# Side-chain swaps in an antibody Fv directed at VapC21

The site considered here, on the ribonuclease VapC21 of Mycobacterium tuberculosis, posed a problem of mixed chemistry. Its largely helical surface placed acidic and basic side chains among aromatic and aliphatic ones, so a binder had to cover nonpolar groups while compensating the charges it removed from water.

Target sequence: MTTRYLLDKSAAYRAHLPAVRHRLEPLMERGLLARCGITDLEFGVSARSREDHRTLGTYRRDALEYVNTPDTVWVRAWEIQEALTDKGFHRSVKIPDLIIAAVAEHHGIPVMHYDQDFERIAAITRQPVEWVVAPGTA

Starting Fv: VH: QVQLQQWGAGLLKPSETLSLTCAVYGGFFEDYAWSWIRQPPGKGLEWIGEIDHTGRASYNPSLKSRVTMSVDTSKNQFSLKVSSVTAADTAVYFCARFLILIRAWDVWGKGTTVTVSS VL: QSVLTQPPSASGTPGQRVSISCSGSSSLLEKSSVWWYQQLPGTAPKLLIFYNSKRPSGVPDRFSGSKSGTSASLAISGLRSEDEADYYCAAYDHSDVYWVFGTGTKVTVL

Here is the predicted structure of the unmutated complex.
Amino acid sequence: MTTRYLLDKSAAYRAHLPAVRHRLEPLMERGLLARCGITDLEFGVSARSREDHRTLGTYRRDALEYVNTPDTVWVRAWEIQEALTDKGFHRSVKIPDLIIAAVAEHHGIPVMHYDQDFERIAAITRQPVEWVVAPGTA
Amino acid sequence: QVQLQQWGAGLLKPSETLSLTCAVYGGFFEDYAWSWIRQPPGKGLEWIGEIDHTGRASYNPSLKSRVTMSVDTSKNQFSLKVSSVTAADTAVYFCARFLILIRAWDVWGKGTTVTVSS
Amino acid sequence: QSVLTQPPSASGTPGQRVSISCSGSSSLLEKSSVWWYQQLPGTAPKLLIFYNSKRPSGVPDRFSGSKSGTSASLAISGLRSEDEADYYCAAYDHSDVYWVFGTGTKVTVL
């Protein structure tokens, strides 16, 4: 069974590290790594000019497969945030991570990450999330 | 246009330390790592090493004992030192931006010619 | 040390197809994708192909890449005078943790 992953920046930014590179390269070659609107915006923050922003966006569209963000994702992200209040995590879990998790849940694909936020969300939603490499090793 | 500006001493004697610096127009971000790549006269490219914005570095094993890279995020610069140079270190040295997502160098400096005399 | 071997030269007339091979050990190329860089005379290299066959925006579609087993190839269809340059493949040695460049190919347009 071939699994697509919604790629979080926490994994993507570590792709130069040997073990992370080993995990991500085959997925990238096979077109099994996805992007969405909020992950695109997060990567765009690092651009220093209009031209750099265009170039970064072009490379992302060439490298990653797009998945959409329907309106139901916003409702679901709110529900996840509400549940996080029971554990006090609603203030520490970043808003983009709520949206990324809800998009991934909607599309039935796991989040590929290196960020504890997704483990906290998955404890509530029971959606699949995956450490790109074992935590503490990158 | 994103540009890398590089400088350093171009003429060295054997046993001296090569020191090059590259200014990162626009600063350091987690999307990128930074590399030094050299090209001896009339020859091919050789990767020297890379460093990320946190200072984590990786070096070509053939050079590792003589090479140190560093970042200075306050000045938006990264640097290369190669100790104990010989004539074999004569080359054009490029700094380059490594775009982590595609694992490729998408922006290169213009190069600095380094000559190690007899 | 890993080696990526390319022919030292290739040539063609305008409009022809030229192919450049890039060969390496199975321990290198079975575990790594291949990248291609063009270096025009007197300039720094420029990315042509990433992840074996993907072409950045702004690189003409007459450039194409492929990889099979321990060999990769860059093809230039519809050869033009501005394609006269040196071409380098690159791969990552996952075992010893470093980037390897190919030996380089000088393309001459006749």
């Amino acid at each position: 069974m071939t699994t697509r992953y919604l790629l979080d920046k926490s994994a993507a930014y570590r792709a130069h590290l040997p073990a992370v590179r080993h995990r991500l390269e085959p997925l990238m070659e096979r077109g099994l790594l996805a992007r969405c609107g909020i992950t695109d915006l997060e990567f765009g923050v690092s651009a220093r000019s209009r031209e750099d922003h265009r170039t970064l966006g072009t490379y992302r569209r060439d490298a990653l497969e797009y998945v959409n963000t329907p309106d139901t994702v916003w409702v679901r992200a709110w529900e996840i945030q509400e549940a996080l209040t029971d554990k006090g995590f609603h203030r520490s879990v970043k808003i983009p991570d709520l949206i990324i998790a809800a998009v991934a849940e909607h599309h039935g694909i796991p989040v590929m990450h290196y960020d504890q936020d997704f483990e906290r969300i998955a404890a509530i939603t029971r959606q699949p999330v995956e450490w790109v490499v074992a935590p503490g090793t990158a | 246009q994103v540009q890398l500006q590089q400088w350093g001493a171009g003429l060295l004697k054997p046993s001296e330390t090569l020191s090059l610096t590259c200014a990162v127009y626009g600063g350091f971000f987690e999307d990128y790592a930074w590399s030094w790549i050299r090209q001896p006269p009339g020859k091919g490219l050789e990767w020297i090493g890379e460093i990320d914005h946190t200072g984590r570095a990786s070096y070509n094993p053939s050079l590792k004992s003589r090479v140190t890279m560093s970042v200075d995020t306050s000045k938006n610069q990264f640097s290369l030192k190669v100790s104990s140079v010989t004539a074999a270190d004569t080359a054009v040295y490029f700094c380059a931006r490594f775009l982590i997502l595609i694992r490729a160098w998408d922006v290169w400096g213009k190069g600095t010619t380094v000559t190690v005399s007899s | 040390q890993s080696v990526l071997t390319q022919p030292p030269s290739a040539s063609g007339t305008p409009g022809q197809r030229v192919s450049i091979s890039c060969s390496g050990s199975s321990s290198l190329l079975e575990k790594s994708s291949v990248w291609w860089y063009q270096q025009l005379p007197g300039t720094a290299p420029k990315l042509l192909i990433f992840y074996n066959s993907k072409r950045p925006s702004g690189v003409p579609d007459r450039f194409s890449g492929s990889k099979s087993g321990t060999s990769a190839s860059l093809a230039i269809s519809g050869l033009r005078s501005e394609d006269e340059a040196d071409y380098y493949c690159a791969a990552y040695d996952h075992s010893d943790v470093y980037w390897v460049f190919g030996t380089g190919t000088k393309v001459t347009v006749l």

All structures and binding outcomes below were computed, and none came from an assay. Binder residues carry the prefix H: (heavy chain) or L: (light chain), and target residues carry none. Numbering runs sequentially along each chain and follows no antibody scheme. Each trial was built on and compared with the baseline, the best design up to that point.

## 1. H:L99R/H:L101Y

The mutant H:L99R/H:L101Y was classified as strongly affinity-reducing in the prediction. In the baseline, these CDR-H3 leucines lay against Y59 and R60, respectively. The variant could not be placed reliably on the target, so its contacts were unknown. Adding charge and bulk there may have disrupted the fit, but neither swap could be blamed alone.

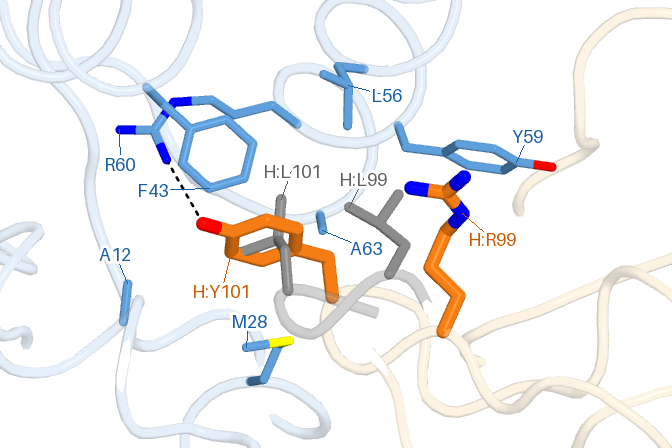
H:L99R/H:L101Y near L56, Y59, R60 and A63, with old side chains in gray, new ones in orange and target residues in blue. Only one of the repeated predictions is pictured each time, with dashes for its possible hydrogen bonds; the description keeps to bonds found in a majority of the models.

## 2. L:S33R

Under L:S33R, predicted affinity went down. The CDR-L1 serine had hydrogen-bonded to E25 and E29, whereas arginine merely rested against E29. The L:H94 bond to E25 and the L:V97 contact with P18 also disappeared. Despite its complementary charge, arginine was probably too long to reproduce the serine's close-range bonds.

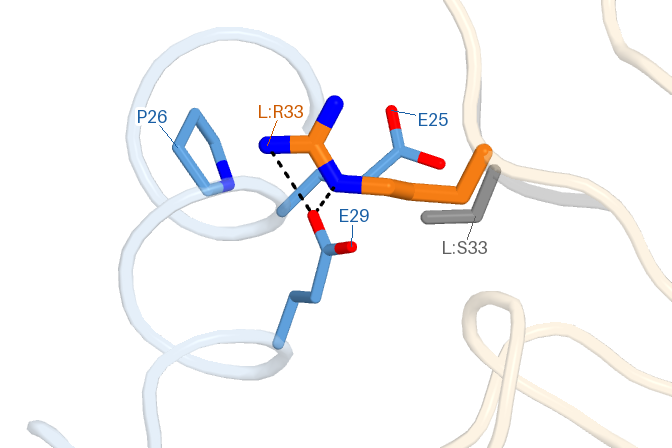
L:S33R beside E25, P26 and E29.

## 3. H:L99Y

For H:L99Y, the computed binding verdict was unfavorable. Tyrosine preserved the contact with Y59 and also reached L56, so the contacts alone did not explain the loss. The ring may have been too bulky for this part of CDR-H3.

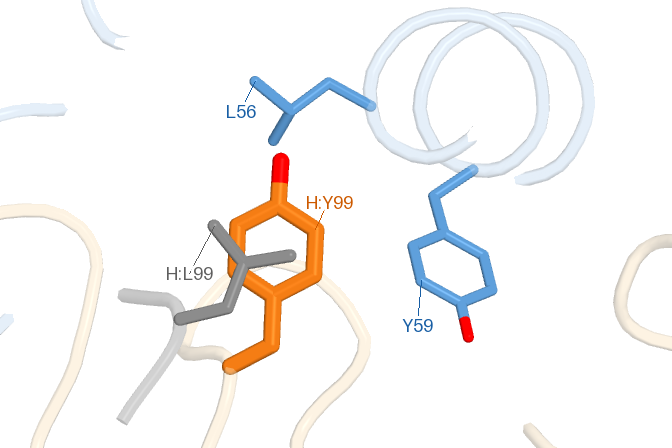
H:L99Y with L56 and Y59.

## 4. H:F29K

The prediction classed H:F29K as affinity-neutral. Like the CDR-H1 phenylalanine, lysine lay along S46 and R48, although it brought a positive charge near that arginine. Elsewhere, gains that included an H:E50 salt bridge to R21 may have offset losses that included the H:R97 bridge to D52. The swap was not retained.

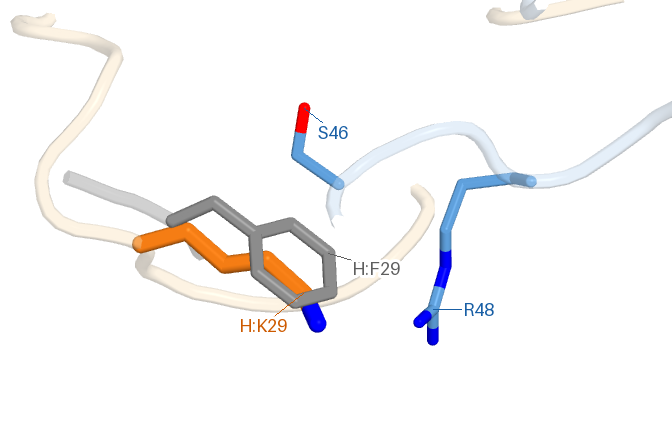
H:F29K with S46 and R48.

## 5. L:S32I

Under L:S32I, modelled affinity held steady. This CDR-L1 serine only grazed E25 and E29, and isoleucine only grazed E25, so there was apparently little interaction to lose.

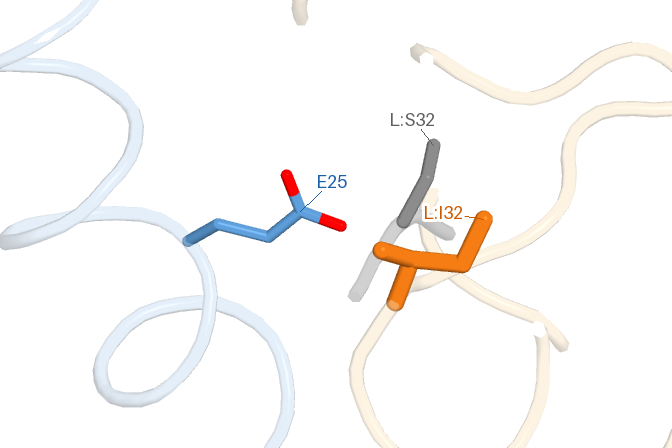
L:S32I near E25.

## 6. H:G27A

The predicted verdict on H:G27A was neutral. The CDR-H1 glycine sat at the fringe of R48, and alanine was only marginally in reach of R48 and D52. The starting Fv remained the baseline.

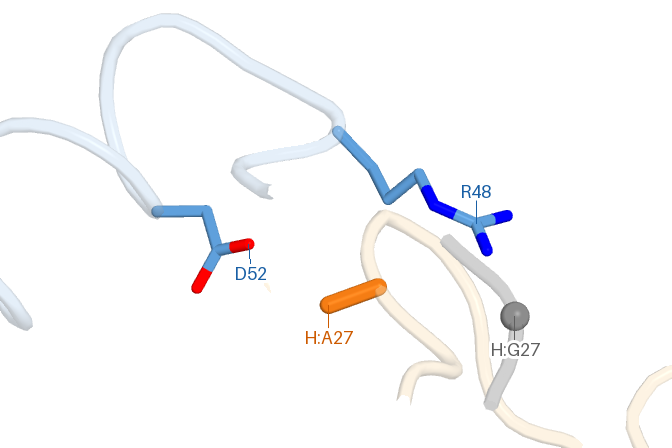
H:G27A near R48 and D52, with the old binder superposed on the new pose.

## 7. H:L99V/L:V97L

The mutant H:L99V/L:V97L was predicted to be affinity-enhancing and became the baseline. The smaller CDR-H3 residue still met Y59, and the larger CDR-L3 residue still met P18. Around them, H:E50 gained a salt bridge to R21, H:D106 a hydrogen bond to Y59, and L:S32 a hydrogen bond to E25. H:F29 lost contact with S46, as did L:P56 with Y59.

Resizing the aliphatic groups may have let the Fv settle where its polar residues paired better. Neither swap was tested alone, so the credit belonged to the pair.

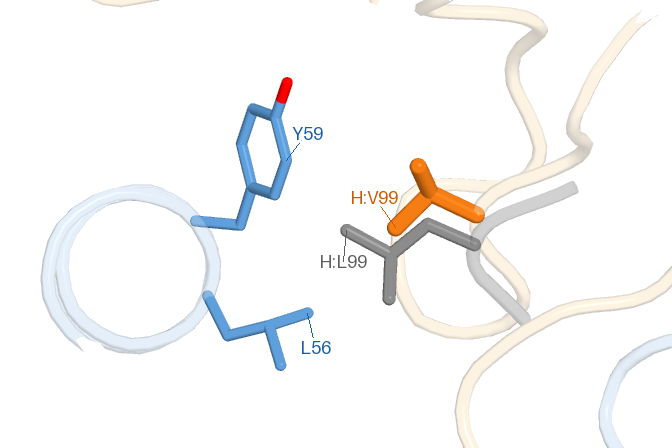
H:L99V with L56 and Y59.

## 8. L:R55N

With L:R55N, expected affinity stayed level. Both arginine and asparagine at this CDR-L2 position only brushed D62, suggesting that the positive charge had contributed little.

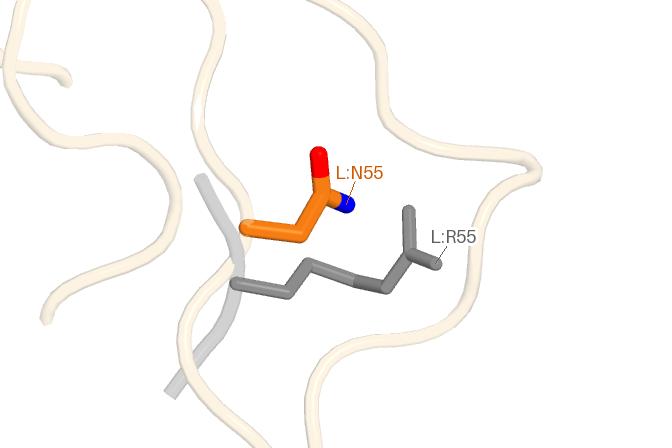
L:R55N, with no target residue near enough to be drawn.

## 9. L:Y92F

For L:Y92F, the modelled verdict was neutral. Either CDR-L3 ring lay against R21, and H:F29 regained its contact with S46. The hydroxyl appeared dispensable, consistent with the general ability of aromatic rings to associate with arginine.

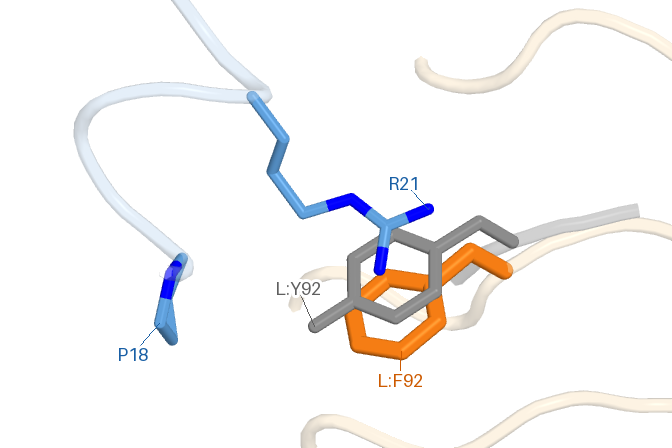
L:Y92F with P18 and R21.

## 10. H:F28L/L:S33F

The computed classification of H:F28L/L:S33F was strongly affinity-reducing. Position H:28 in CDR-H1 stayed at the margin of R48. In CDR-L1, phenylalanine spread over E25, P26 and E29, but the backbone hydrogen bond to E25 was lost. So were the L:S32 bond to E25 and the H:D31 packing against Y13.

Covering carboxylates with a ring that cannot donate hydrogen bonds was a plausible cause, although a contribution from H:F28L could not be excluded.

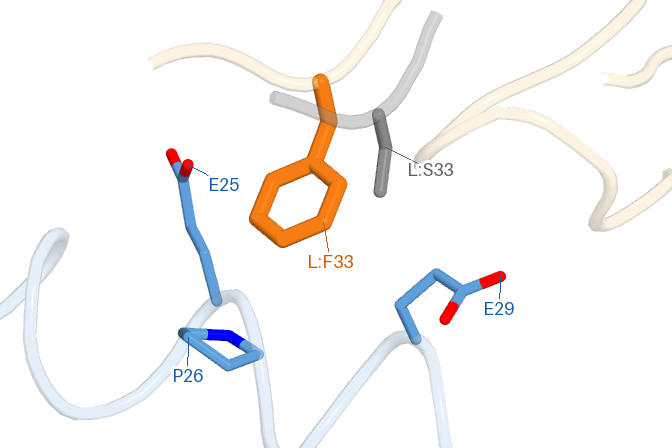
L:S33F with E25, P26 and E29.

## 11. H:E30M

Under H:E30M, predicted affinity was essentially unchanged. Methionine leaned on Y13 as the CDR-H1 glutamate had, while neighboring H:D31 ceased to pack there. The contact from H:30 seemed not to require a charge.

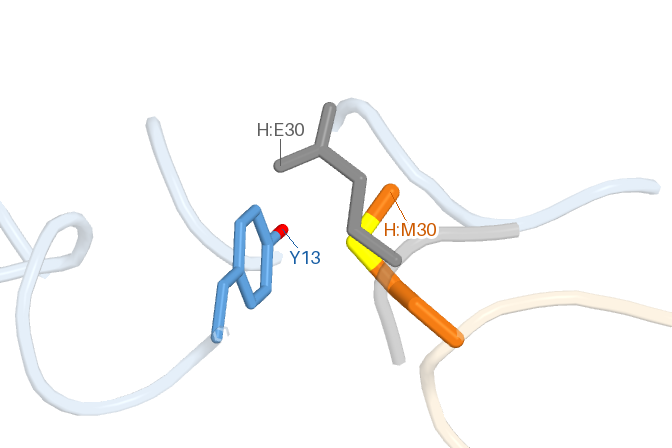
H:E30M beside Y13.

## 12. L:S33R

For L:S33R, now made on the trial 7 baseline, the predicted verdict was again unfavorable. Arginine lay against E29 and hydrogen-bonded to its backbone, but the bonds from L:33 and L:S32 to E25 were gone. Packing of H:D31 with Y13 and of H:R56 with L17 also lapsed. As in trial 2, contact with E29 apparently could not make up for a looser hold on E25.

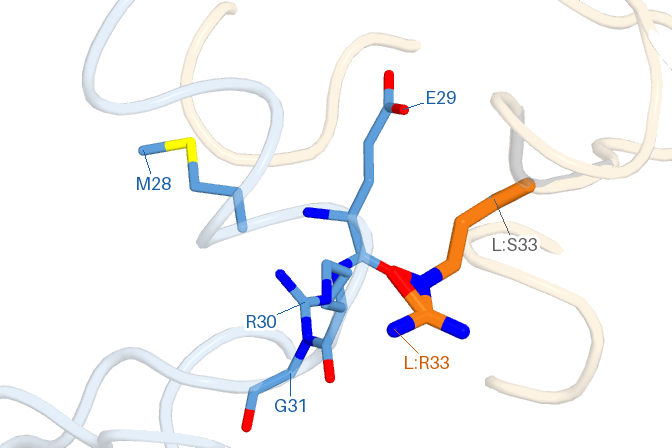
L:S33R near M28, E29, R30 and G31, with the old binder superposed on the new pose.

## 13. H:F29S

The mutant H:F29S was computed to be affinity-enhancing and was carried forward. Phenylalanine had rested on R48, whereas serine only skimmed S46. Its CDR-H1 neighbors engaged instead: H:F28 formed a backbone hydrogen bond to R48, and H:E30 reached S46. H:D31, however, lost its packing with Y13 and approached the like-charged D52.

Since the long lysine of trial 4 had been neutral, the benefit probably came from small size, which may have let the loop rearrange against the target.

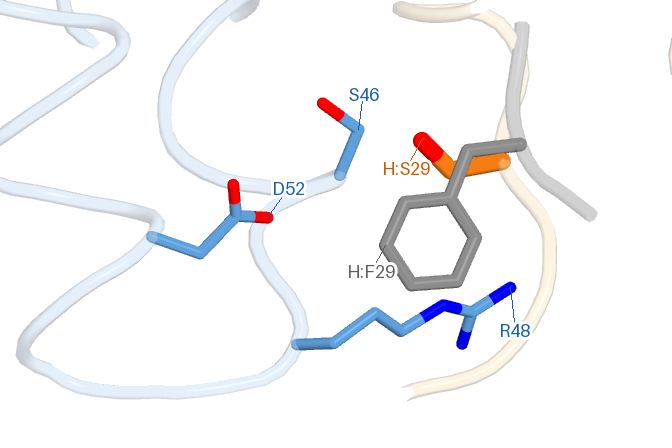
H:F29S with S46, R48 and D52.

## 14. H:R56T/L:S33T

Under H:R56T/L:S33T, computed affinity held steady. Shortening H:R56 in CDR-H2 removed its contact with L17 and left no persistent replacement. Threonine at L:33 kept a hydrogen bond to E25 and lay against E29, though it lacked the serine's other bonds. A small hydroxyl residue thus seemed acceptable where larger ones had fared poorly, unless the swaps had offset each other.

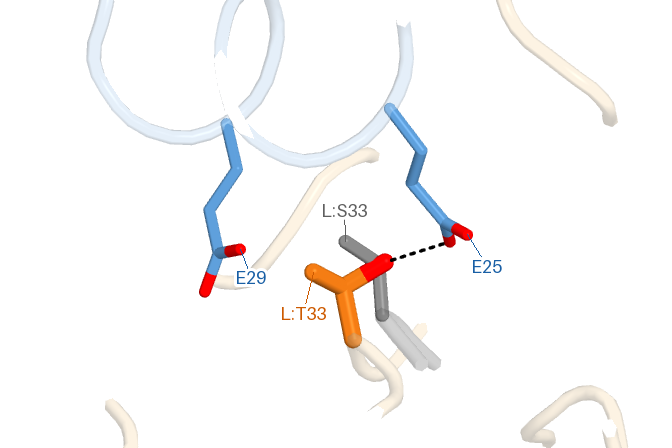
L:S33T with E25 and E29.

## 15. H:E30S/H:I100V

The expected verdict on H:E30S/H:I100V was neutral. Serine in CDR-H1 gave up S46 and scarcely reached Y13, while valine in CDR-H3 kept A15 but lost Y13 and H16. Packing of H:R56 with L17 and of L:S33 with E25 also went. H:D31 no longer lay close to D52, and relief of that repulsion may have balanced the losses.

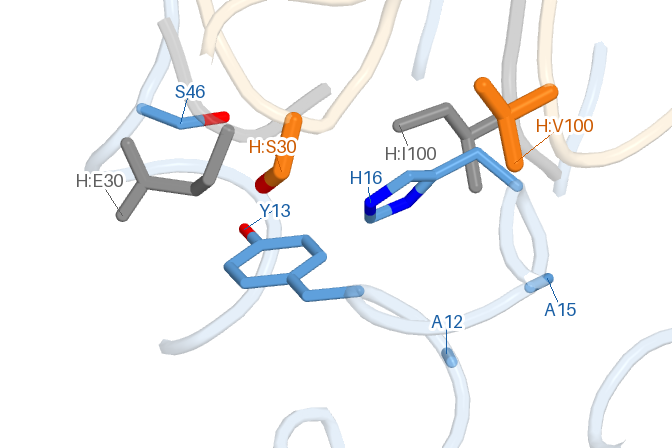
H:E30S/H:I100V with A12, Y13, A15, H16 and S46.

## 16. L:N52S

The mutant L:N52S was predicted to be strongly affinity-enhancing and became the baseline. The CDR-L2 asparagine had hydrogen-bonded to E29, and serine kept such a bond while also nestling against that glutamate. The shorter donor may have allowed a closer approach.

The contacts did not account for the size of the gain, however, because H:D52 lost its bond to H16, H:R56 left L17, and H:I100 left Y13.

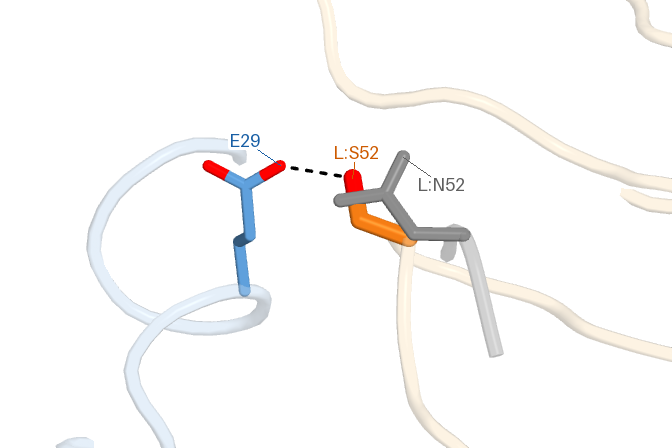
L:N52S beside E29.

## Resulting design

The best design overall carried H:F29S/H:L99V/L:N52S/L:V97L. It was predicted to bind far better than the starting Fv, and its interface was modelled with confidence.

Final Fv: VH: QVQLQQWGAGLLKPSETLSLTCAVYGGFSEDYAWSWIRQPPGKGLEWIGEIDHTGRASYNPSLKSRVTMSVDTSKNQFSLKVSSVTAADTAVYFCARFVILIRAWDVWGKGTTVTVSS VL: QSVLTQPPSASGTPGQRVSISCSGSSSLLEKSSVWWYQQLPGTAPKLLIFYSSKRPSGVPDRFSGSKSGTSASLAISGLRSEDEADYYCAAYDHSDLYWVFGTGTKVTVL

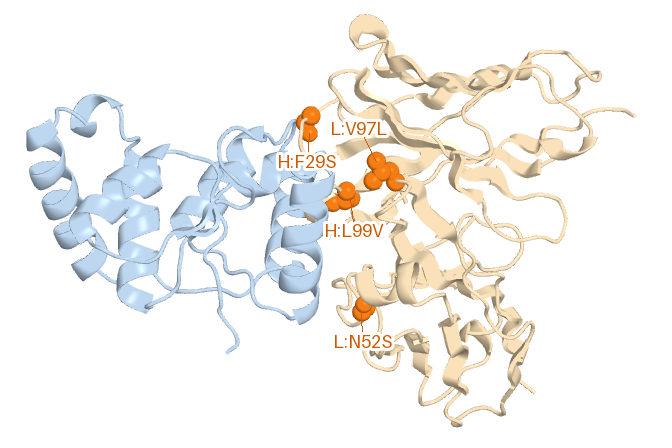
The whole final complex, with the target in pale blue, the binder in pale orange and side chains that differ from the start as orange spheres.

## What the predictions favored

At the acidic patch formed by E25 and E29, the predictions favored short hydrogen-bond donors. Serine served at L:33 and L:52, with threonine apparently tolerated at L:33. In the final model, L:S32 and L:H94 also bonded to E25, while salt bridges came from H:R103 to E25 and from framework residue L:K67 to E29.

Around Y59, they favored aliphatic CDR-H3 side chains, namely H:V99, H:L101 and H:I102, with a hydrogen bond from H:D106. The valine was supported only together with L:L97, which covered P18. Next to R21, either tyrosine or phenylalanine sufficed at L:92.

Near S46 and R48, they favored a small residue at H:29, with the rest of CDR-H1 supplying hydrogen bonds: H:F28 to R48 through the backbone, H:D31 to Y13 and S46, and H:Y32 to D52.

The predictions disfavored arginine at L:33 and tyrosine at H:99, and more strongly the pairs H:F28L/L:S33F and H:L99R/H:L101Y. On this surface, compact side chains that preserved nearby hydrogen bonds were generally a better prospect than added bulk or an opposite charge alone.